Client: Which surface of the target does the antibody cover?

Consultant: A patch of loops and helices on a bacterial DUF3795 domain-containing protein, mixing charged and hydrophobic side chains. Every structure and binding outcome here is computed, not measured.

Client: These are the sequences.

Target: MTDKMVAFCGICCTDCPAYIATQKDDEVEKRKVAEQWSKFSPEKPPLKPEEVECDGCFSISGRLFNYCKECQIRKCGLEKGVKNCAYCDEYLCDKLEKFFTQFPDVKKNLEEIRRSL

Starting antibody: VH: QVQLVQSGAEVKKPGASVKVSCKASGYTFDYLNISWVRQAPGQGIEWMGWILDNYDLINYAQKVQGRVTMTTDRSTSTAYMDLRSLRSDDTAVYYCARVGIVSISGGKPHVTIRVWGQGTTVTVSS VL: DVVMTQSPLSLPVTLGQPASISCRSSQSLVDSDGEIILNWFQQRPGQSPRRLIYKVSDRSSGVPDRFSGSGSGTDFTLKISRVEAEDVGFYYCMQNFQEPHTFGGGTKVEIK

The two are predicted to dock like this:
């Protein structure tokens, strides 16, 4: 993985532990990710290693973490056929602004791409 | 704004081939996701197939399978549709269209046509 | 093949009045995730088609809110709440759920 994969929303998939573990087919690492991510929702059943499998935001293969499957930014990007939200004519739509309020560092990735356009 | 500009009108004889080009302009993209449709005079619109360039997937309508080839050239942002062994009932306006993905059910992408080219009239007559 | 049946084939309307176009599919268009893959296109005279509605009711960017889509399963409707002169042309429904993707036969909207 020499190239950076910037998702529709600006998250770097190539830095994501679920993506990395999936690409390496590393069951030990998938289990560690599942255990760590289960801590964020202790009221829910613990995640299984297969439930954190992810081929990245752009994948249509079906191996996606459930959050990615339900993500409205991803769904919008796929429908518009943009490379990511930095390329969208409606950049800084309400969906992105809400997301960036919680994850301002992620906005930086898309802003960097927009400056090079 | 993404725009699709198609090649000019063609007149062909039965048995010949036609290759229609479809150039994307506007934002720079690394890939082309294109559906091809046609509309015969006084007839409805008929789907011919799609290419999802960024996923290396191609899907042809059964009625034209074996006679059609869809390709892309990313260096020129151009998609092509080559239809061979032309018949008089291939006379139509041929459209390219940029598609988006709206669903992935059963591991299969489902698309919607977003933006249409201006159309290319192909006339097949003896 | 999924057969898409539109009605009416011709729809003369008075300016400022509502218009309604029906589209019926020969089988369900609901995918395994509950999404319905049904689109509406407008083709003005001398122009290429443009998308009005996708996924039954989602308006494309730049489409006026006088256009609305509704329906479920196999029965779908495009409504124009107040017809304007620029709405003249052909309207098509299209399903993209089953291959081959198929279109309705079209509805010609004209001002009477």
């Amino acid at each position: 993985m020499t190239d950076k994969m910037v998702a529709f929303c600006g998250i770097c998939c190539t830095d994501c532990p679920a993506y990395i573990a999936t690409q390496k087919d590393d069951e030990v690492e998938k289990r560690k990710v599942a255990e760590q991510w289960s801590k964020f929702s202790p009221e829910k059943p613990p995640l299984k290693p297969e439930e954190v499998e992810c081929d990245g935001c752009f994948s249509i293969s079906g191996r996606l973490f459930n959050y990615c499957k339900e993500c409205q930014i991803r769904k919008c990007g796929l429908e518009k056929g943009v490379k990511n939200c930095a390329y969208c004519d409606e950049y800084l739509c309400d969906k992105l602004e809400k997301f960036f309020t919680q994850f301002p560092d992620v906005k930086k990735n898309l802003e960097e791409i927009r400056r090079s356009l | 704004q993404v725009q699709l500009v198609q090649s000019g009108a063609e007149v062909k004889k039965p048995g010949a081939s036609v290759k229609v080009s479809c150039k994307a302009s506007g934002y720079t993209f690394d890939y082309l996701n294109i559906s091809w449709v046609r509309q015969a005079p006084g007839q409805g619109i008929e789907w011919m197939g799609w290419i999802l360039d960024n996923y290396d997937l191609i899907n042809y309508a059964q009625k034209v399978q074996g006679r059609v080839t869809m390709t892309t050239d990313r260096s020129t942002s151009t998609a092509y549709m080559d239809l061979r062994s032309l018949r008089s009932d291939d006379t139509a306006v041929y459209y390219c269209a940029r598609v988006g993905i709206v669903s992935i059910s059963g591991g299969k992408p489902h698309v919607t046509i977003r933006v249409w080219g201006q159309g290319t009239t192909v006339t097949v007559s003896s | 093949d999924v057969v898409m049946t539109q009605s009416p084939l011709s729809l003369p309307v008075t300016l400022g009045q509502p218009a309604s176009i029906s589209c019926r599919s020969s089988q369900s268009l609901v995918d395994s995730d509950g999404e319905i893959i049904l689109n509406w296109f407008q083709q003005r005279p001398g122009q290429s088609p443009r998308r009005l509605i996708y996924k039954v009711s989602d308006r494309s960017s730049g489409v006026p809110d006088r256009f609305s889509g509704s329906g479920s399963g196999t029965d779908f409707t495009l409504k124009i709440s107040r017809v304007e002169a620029e709405d003249v042309g052909f309207y098509y429904c299209m399903q993209n759920f089953q291959e081959p993707h198929t279109f309705g036969g079209g509805t010609k909207v004209e001002i009477k």

Numbering is sequential along each chain. HC and LC mark the antibody's heavy and light chains; unprefixed residues are the target's. What do HC Tyr27Gln and HC Arg98Gly do together?

Consultant: HC Tyr27 grazes Tyr87 and Asp89, while HC Arg98 brushes Lys80 and Gly81. The mutant is a predicted loss. HC Gln27 still grazes Tyr87, HC Gly98 loses contact, and both the HC Arg114 salt bridge to Glu79 and the LC Ser61 hydrogen bond to Glu90 disappear, suggesting indirect harm.

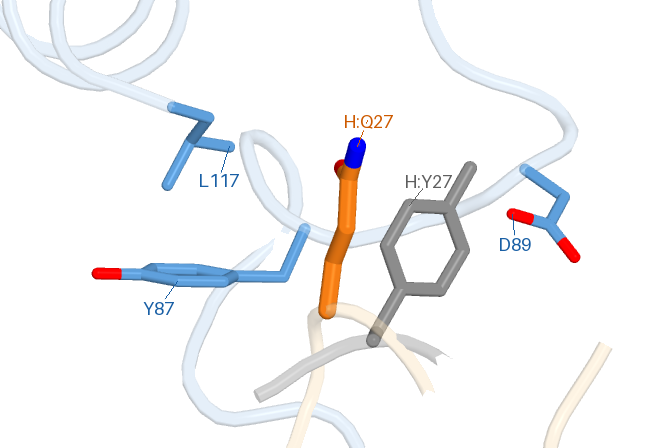
HC Tyr27Gln near Tyr87, Asp89 and Leu117, with the old side chain gray, the new one orange and target residues blue. The close-ups each come from a single predicted structure, whose polar contacts are dashed; some don't hold up in repeat predictions, and the text doesn't count them.

Client: And LC Tyr54Ser with LC Ser61Tyr?

Consultant: Framework residue LC Tyr54 rests against Glu79, and LC Ser61 hydrogen-bonds to Glu90. This pair comes out behind in the prediction. Both replacements only skim those partners, and HC Arg114 stops packing against Glu79. Looser cover of the glutamates may explain it.

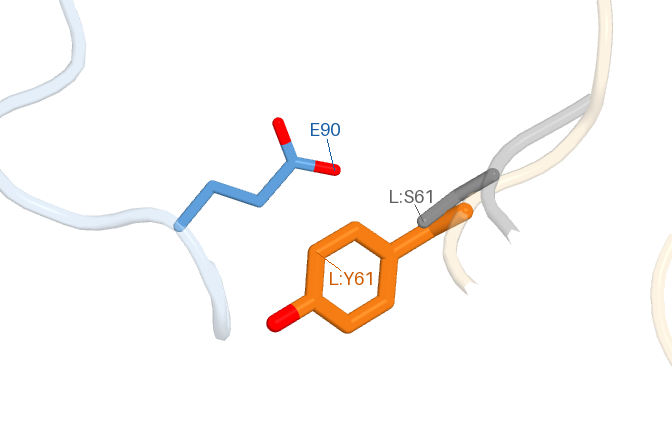
LC Ser61Tyr beside Glu90.

Client: What about LC Ile37Leu with LC Glu99Asp?

Consultant: Neither original residue, in CDR-L1 or CDR-L3, steadily touches the target. The pair is predicted to be advantageous and becomes the current lead. The replacements make no steady contact either, and HC Tyr31 loses its hydrogen bond to Gly81, so contacts don't explain the gain.

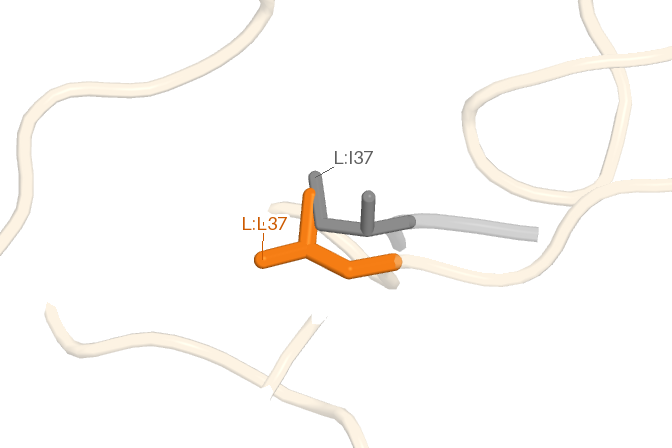
LC Ile37Leu, with no target residue close enough to draw.

Client: Suppose we add HC Thr112Lys and LC Ser61Gly?

Consultant: In the current lead, HC Thr112 only grazes Glu79, as LC Ser61 does Glu90. The predicted loss is large. No reliable bound arrangement emerges, so the cause is unclear.

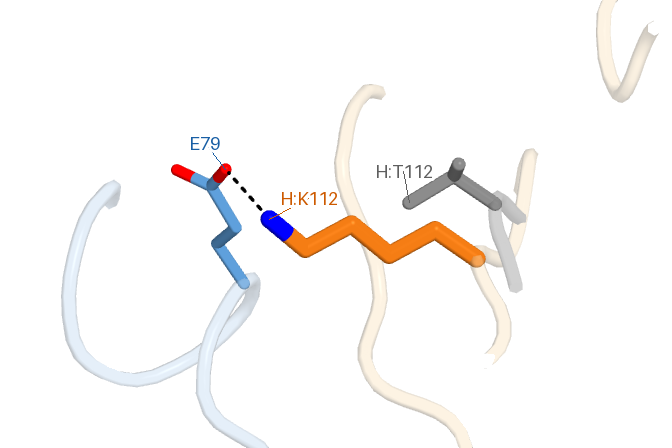
HC Thr112Lys beside Glu79.

Client: How about HC Tyr27Met with HC Thr112Arg?

Consultant: HC Tyr27 lightly touches Tyr87 and Asp89, and HC Thr112 skims Glu79. This mutant is expected to be a much weaker binder. HC Met27 loses contact. HC Arg112 forms a salt bridge with Glu79, but HC Arg114 and LC Arg51 lose theirs, and LC Tyr54 no longer packs there. The extra arginine may displace the glutamate's existing partners.

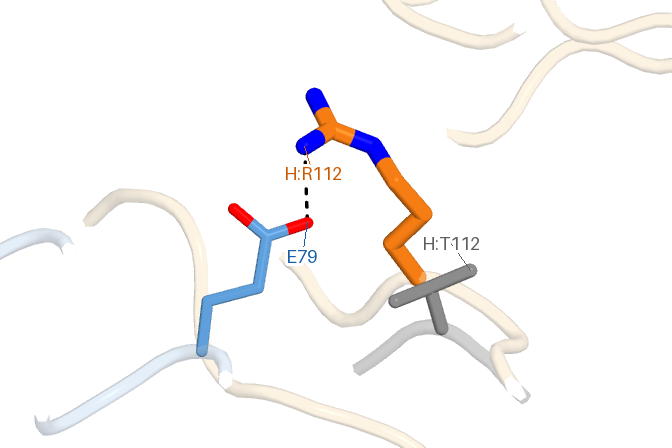
HC Thr112Arg beside Glu79.

Client: What happens with HC Tyr31Val and HC Tyr55Phe?

Consultant: HC Tyr31 hydrogen-bonds to the Val82 backbone; HC Tyr55 does likewise with Phe58 and leans on Ile60. Together the mutations are predicted to be damaging. HC Val31 packs against Gly81, Val82 and Lys83, HC Phe55 against Phe58 and Ile60, and HC Thr28 gains a hydrogen bond to Asp89. That apparently cannot offset losing both tyrosine hydrogen bonds and the HC Asp30 salt bridge to Lys83.

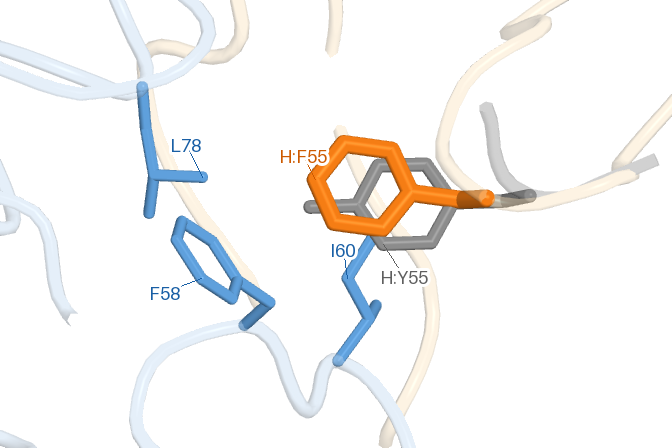
HC Tyr55Phe near Phe58, Ile60 and Leu78.

Client: And HC Tyr31Phe, HC Leu52Asp and HC Gly100Asp?

Consultant: HC Tyr31 bonds to the Val82 backbone, HC Leu52 has no steady partner, and HC Gly100 brushes Leu78 and Glu79. The trio comes out far behind in the prediction, without a trustworthy pose. An aspartate near Glu79 could be repelled, but no mutation is isolated.

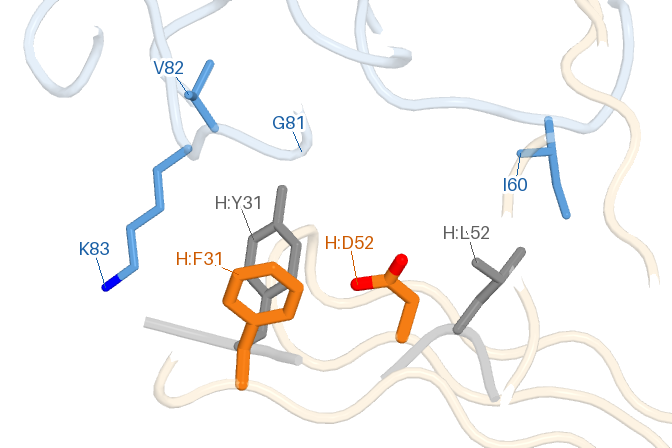
HC Tyr31Phe and HC Leu52Asp near Ile60, Gly81, Val82 and Lys83.

Client: What if HC Tyr31Phe accompanies HC Phe29Tyr instead?

Consultant: In CDR-H1, HC Phe29 skims Gly81 and Tyr87, while HC Tyr31 has its bond to Val82. The result is a predicted gain, making this the current lead. HC Tyr29 settles against Val82 and Tyr87, and HC Phe31 against Lys83. Rings suit such nonpolar surfaces, including lysine's hydrocarbon stem, and the packing may outweigh the lost hydrogen bond.

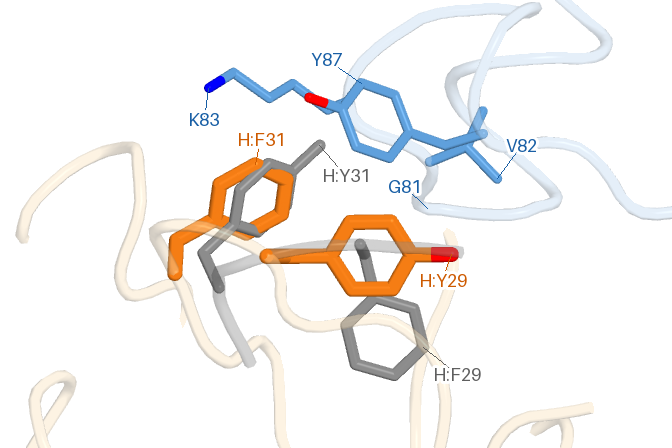
HC Phe29Tyr and HC Tyr31Phe near Gly81, Val82, Lys83 and Tyr87.

Client: How do HC Tyr29Pro, HC Leu57Gly and HC Gly107Leu fare?

Consultant: HC Tyr29 lies against Val82 and Tyr87, HC Leu57 grazes Ile60, and HC Gly107 has no steady contact. A weaker binder is expected. HC Pro29 merely brushes Gly81 and Lys83, and the other two make no steady contact. Losing the aromatic packing is a plausible cause.

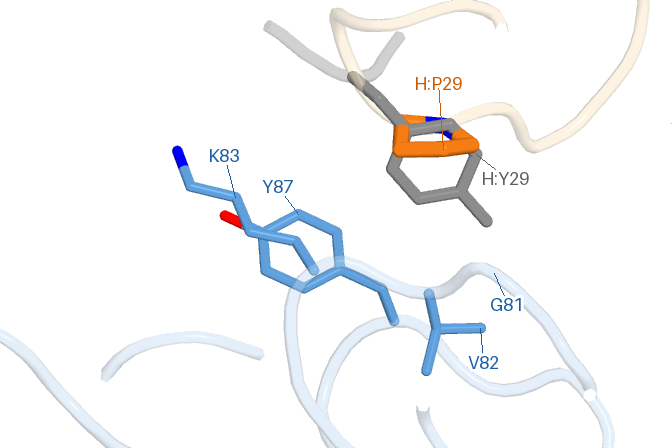
HC Tyr29Pro near Gly81, Val82, Lys83 and Tyr87.

Client: And HC Tyr55Leu with HC Gly100Trp?

Consultant: HC Tyr55 engages the Phe58 backbone and Ile60; HC Gly100 lightly touches Leu78 and Glu79. These are predicted to be very damaging, and no dependable complex emerges. Leucine lacks the hydrogen-bonding hydroxyl, and tryptophan may not fit where glycine sits.

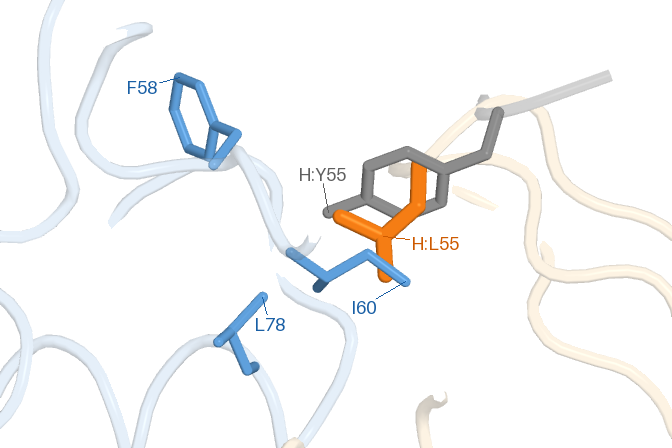
HC Tyr55Leu near Phe58, Ile60 and Leu78.

Client: What of HC Tyr27Leu, HC Leu57Ile and LC Phe97Leu?

Consultant: HC Tyr27 grazes Tyr87 and Asp89, HC Leu57 grazes Ile60, and LC Phe97 has no steady partner. This mutant comes out ahead in the prediction and becomes the current lead. Neither new leucine steadily touches the target, and HC Ile57 still skims Ile60. However, HC Tyr29 gains a hydrogen bond to the Gly81 backbone, perhaps because CDR-H1 settles differently.

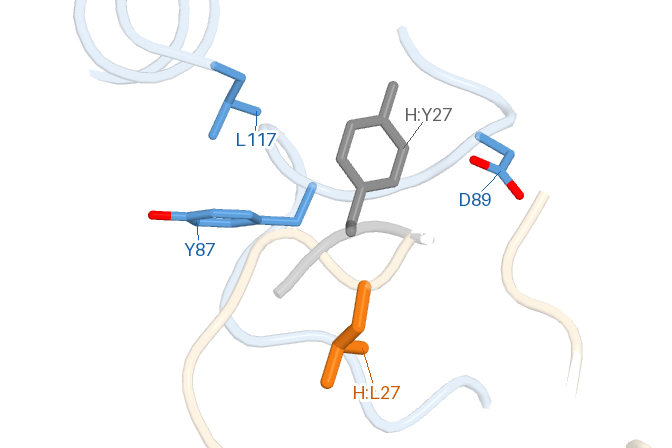
HC Tyr27Leu near Tyr87, Asp89 and Leu117.

Client: Suppose we combine HC Tyr55Phe, HC Arg114Tyr and LC Tyr54Lys?

Consultant: HC Tyr55 holds Phe58 and Ile60. HC Arg114 packs against Glu79 and the like-charged Lys80, binding Glu79 through a salt bridge and a backbone hydrogen bond. LC Tyr54 also rests on Glu79. A large loss is predicted, with no credible pose. Disturbing both regions at once may be too much.

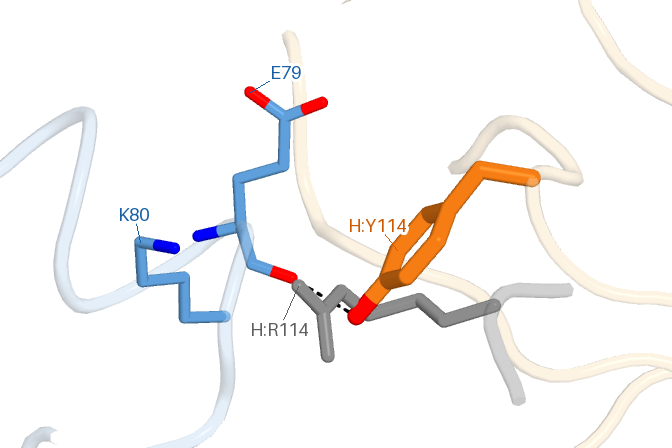
HC Arg114Tyr near Glu79 and Lys80.

Client: And HC Asp30Asn with HC Gly107Tyr?

Consultant: HC Asp30 forms a salt bridge with Lys83, and HC Gly107 now brushes Ile60 and Ser61. The mutant is expected to be a weaker binder. Neutral HC Asn30 only grazes Lys83, and HC Tyr107 finds no steady partner. The missing charge pair probably contributes.

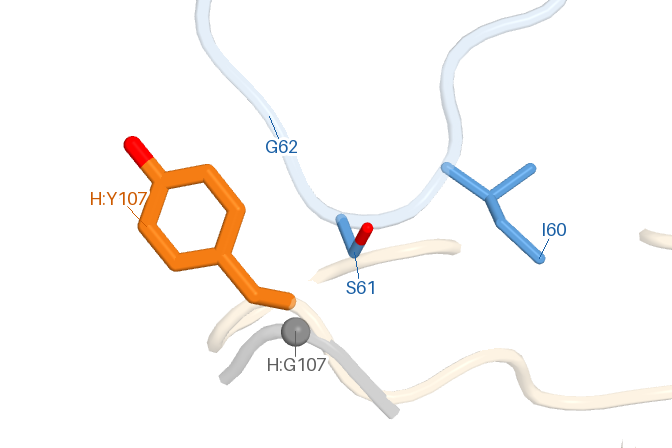
HC Gly107Tyr near Ile60, Ser61 and Gly62.

Client: What about HC Thr28Asp with LC Tyr54Arg?

Consultant: HC Thr28 skims Tyr87 and Leu117, while LC Tyr54 lies against Glu79. The pair is a predicted loss. HC Asp28 packs against Tyr87, and LC Arg54 pairs with Glu79. But HC Arg114 gives up its salt bridge and packing there, gaining a hydrogen bond to the Lys80 backbone, and HC Asp30 loses its bridge to Lys83. The new charges seem to disrupt established pairs.

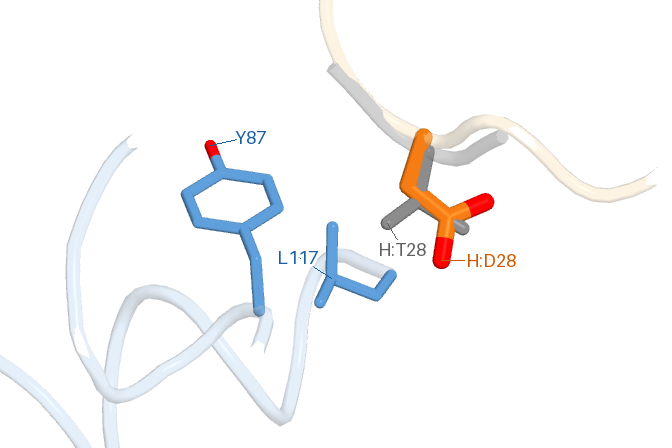
HC Thr28Asp near Tyr87 and Leu117.

Client: Which design is best overall?

Consultant: The current lead, carrying HC Tyr27Leu, HC Phe29Tyr, HC Tyr31Phe, HC Leu57Ile, LC Ile37Leu, LC Phe97Leu and LC Glu99Asp. It is predicted to bind far better than the start, with a confidently modelled interface.

Its sequence: VH: QVQLVQSGAEVKKPGASVKVSCKASGLTYDFLNISWVRQAPGQGIEWMGWILDNYDIINYAQKVQGRVTMTTDRSTSTAYMDLRSLRSDDTAVYYCARVGIVSISGGKPHVTIRVWGQGTTVTVSS VL: DVVMTQSPLSLPVTLGQPASISCRSSQSLVDSDGEILLNWFQQRPGQSPRRLIYKVSDRSSGVPDRFSGSGSGTDFTLKISRVEAEDVGFYYCMQNLQDPHTFGGGTKVEIK

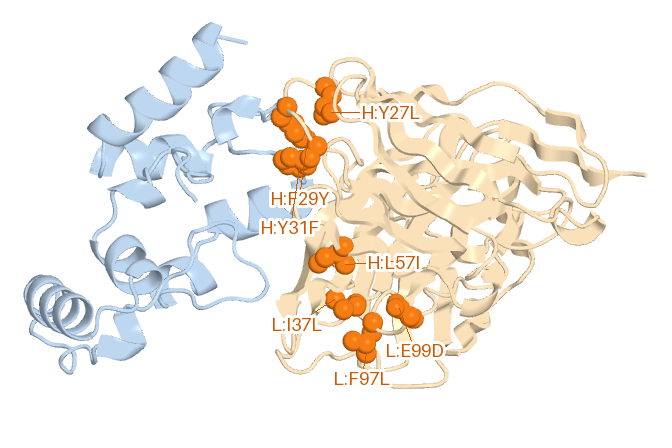
The whole final complex, with the target pale blue, the antibody pale orange and side chains that differ from the start as orange spheres.

Client: So what does this target want from a binder?

Consultant: The predictions favor surrounding Glu79 with HC Arg114 and LC Arg51 for charge, and LC Tyr54 and HC Val102 for packing, while HC Ile101 bonds backbone to backbone with Leu78 and Glu79. Ile60 takes nonpolar cover from HC Ile101, HC Ile104, HC Pro109 and HC Tyr55, which also hydrogen-bonds to Phe58. The Gly81 to Tyr87 stretch suits aromatic HC Tyr29 and HC Phe31, with acidic HC Asp30 facing Lys83. Small, polar LC Ser61 meets Glu90.

Because the mutations come in groups, individual effects remain uncertain. Still, the predictions argue against crowding Glu79 with more positive charges, replacing HC Gly100 with something bulky or acidic, or removing the HC Tyr55 hydroxyl or the HC Asp30 charge.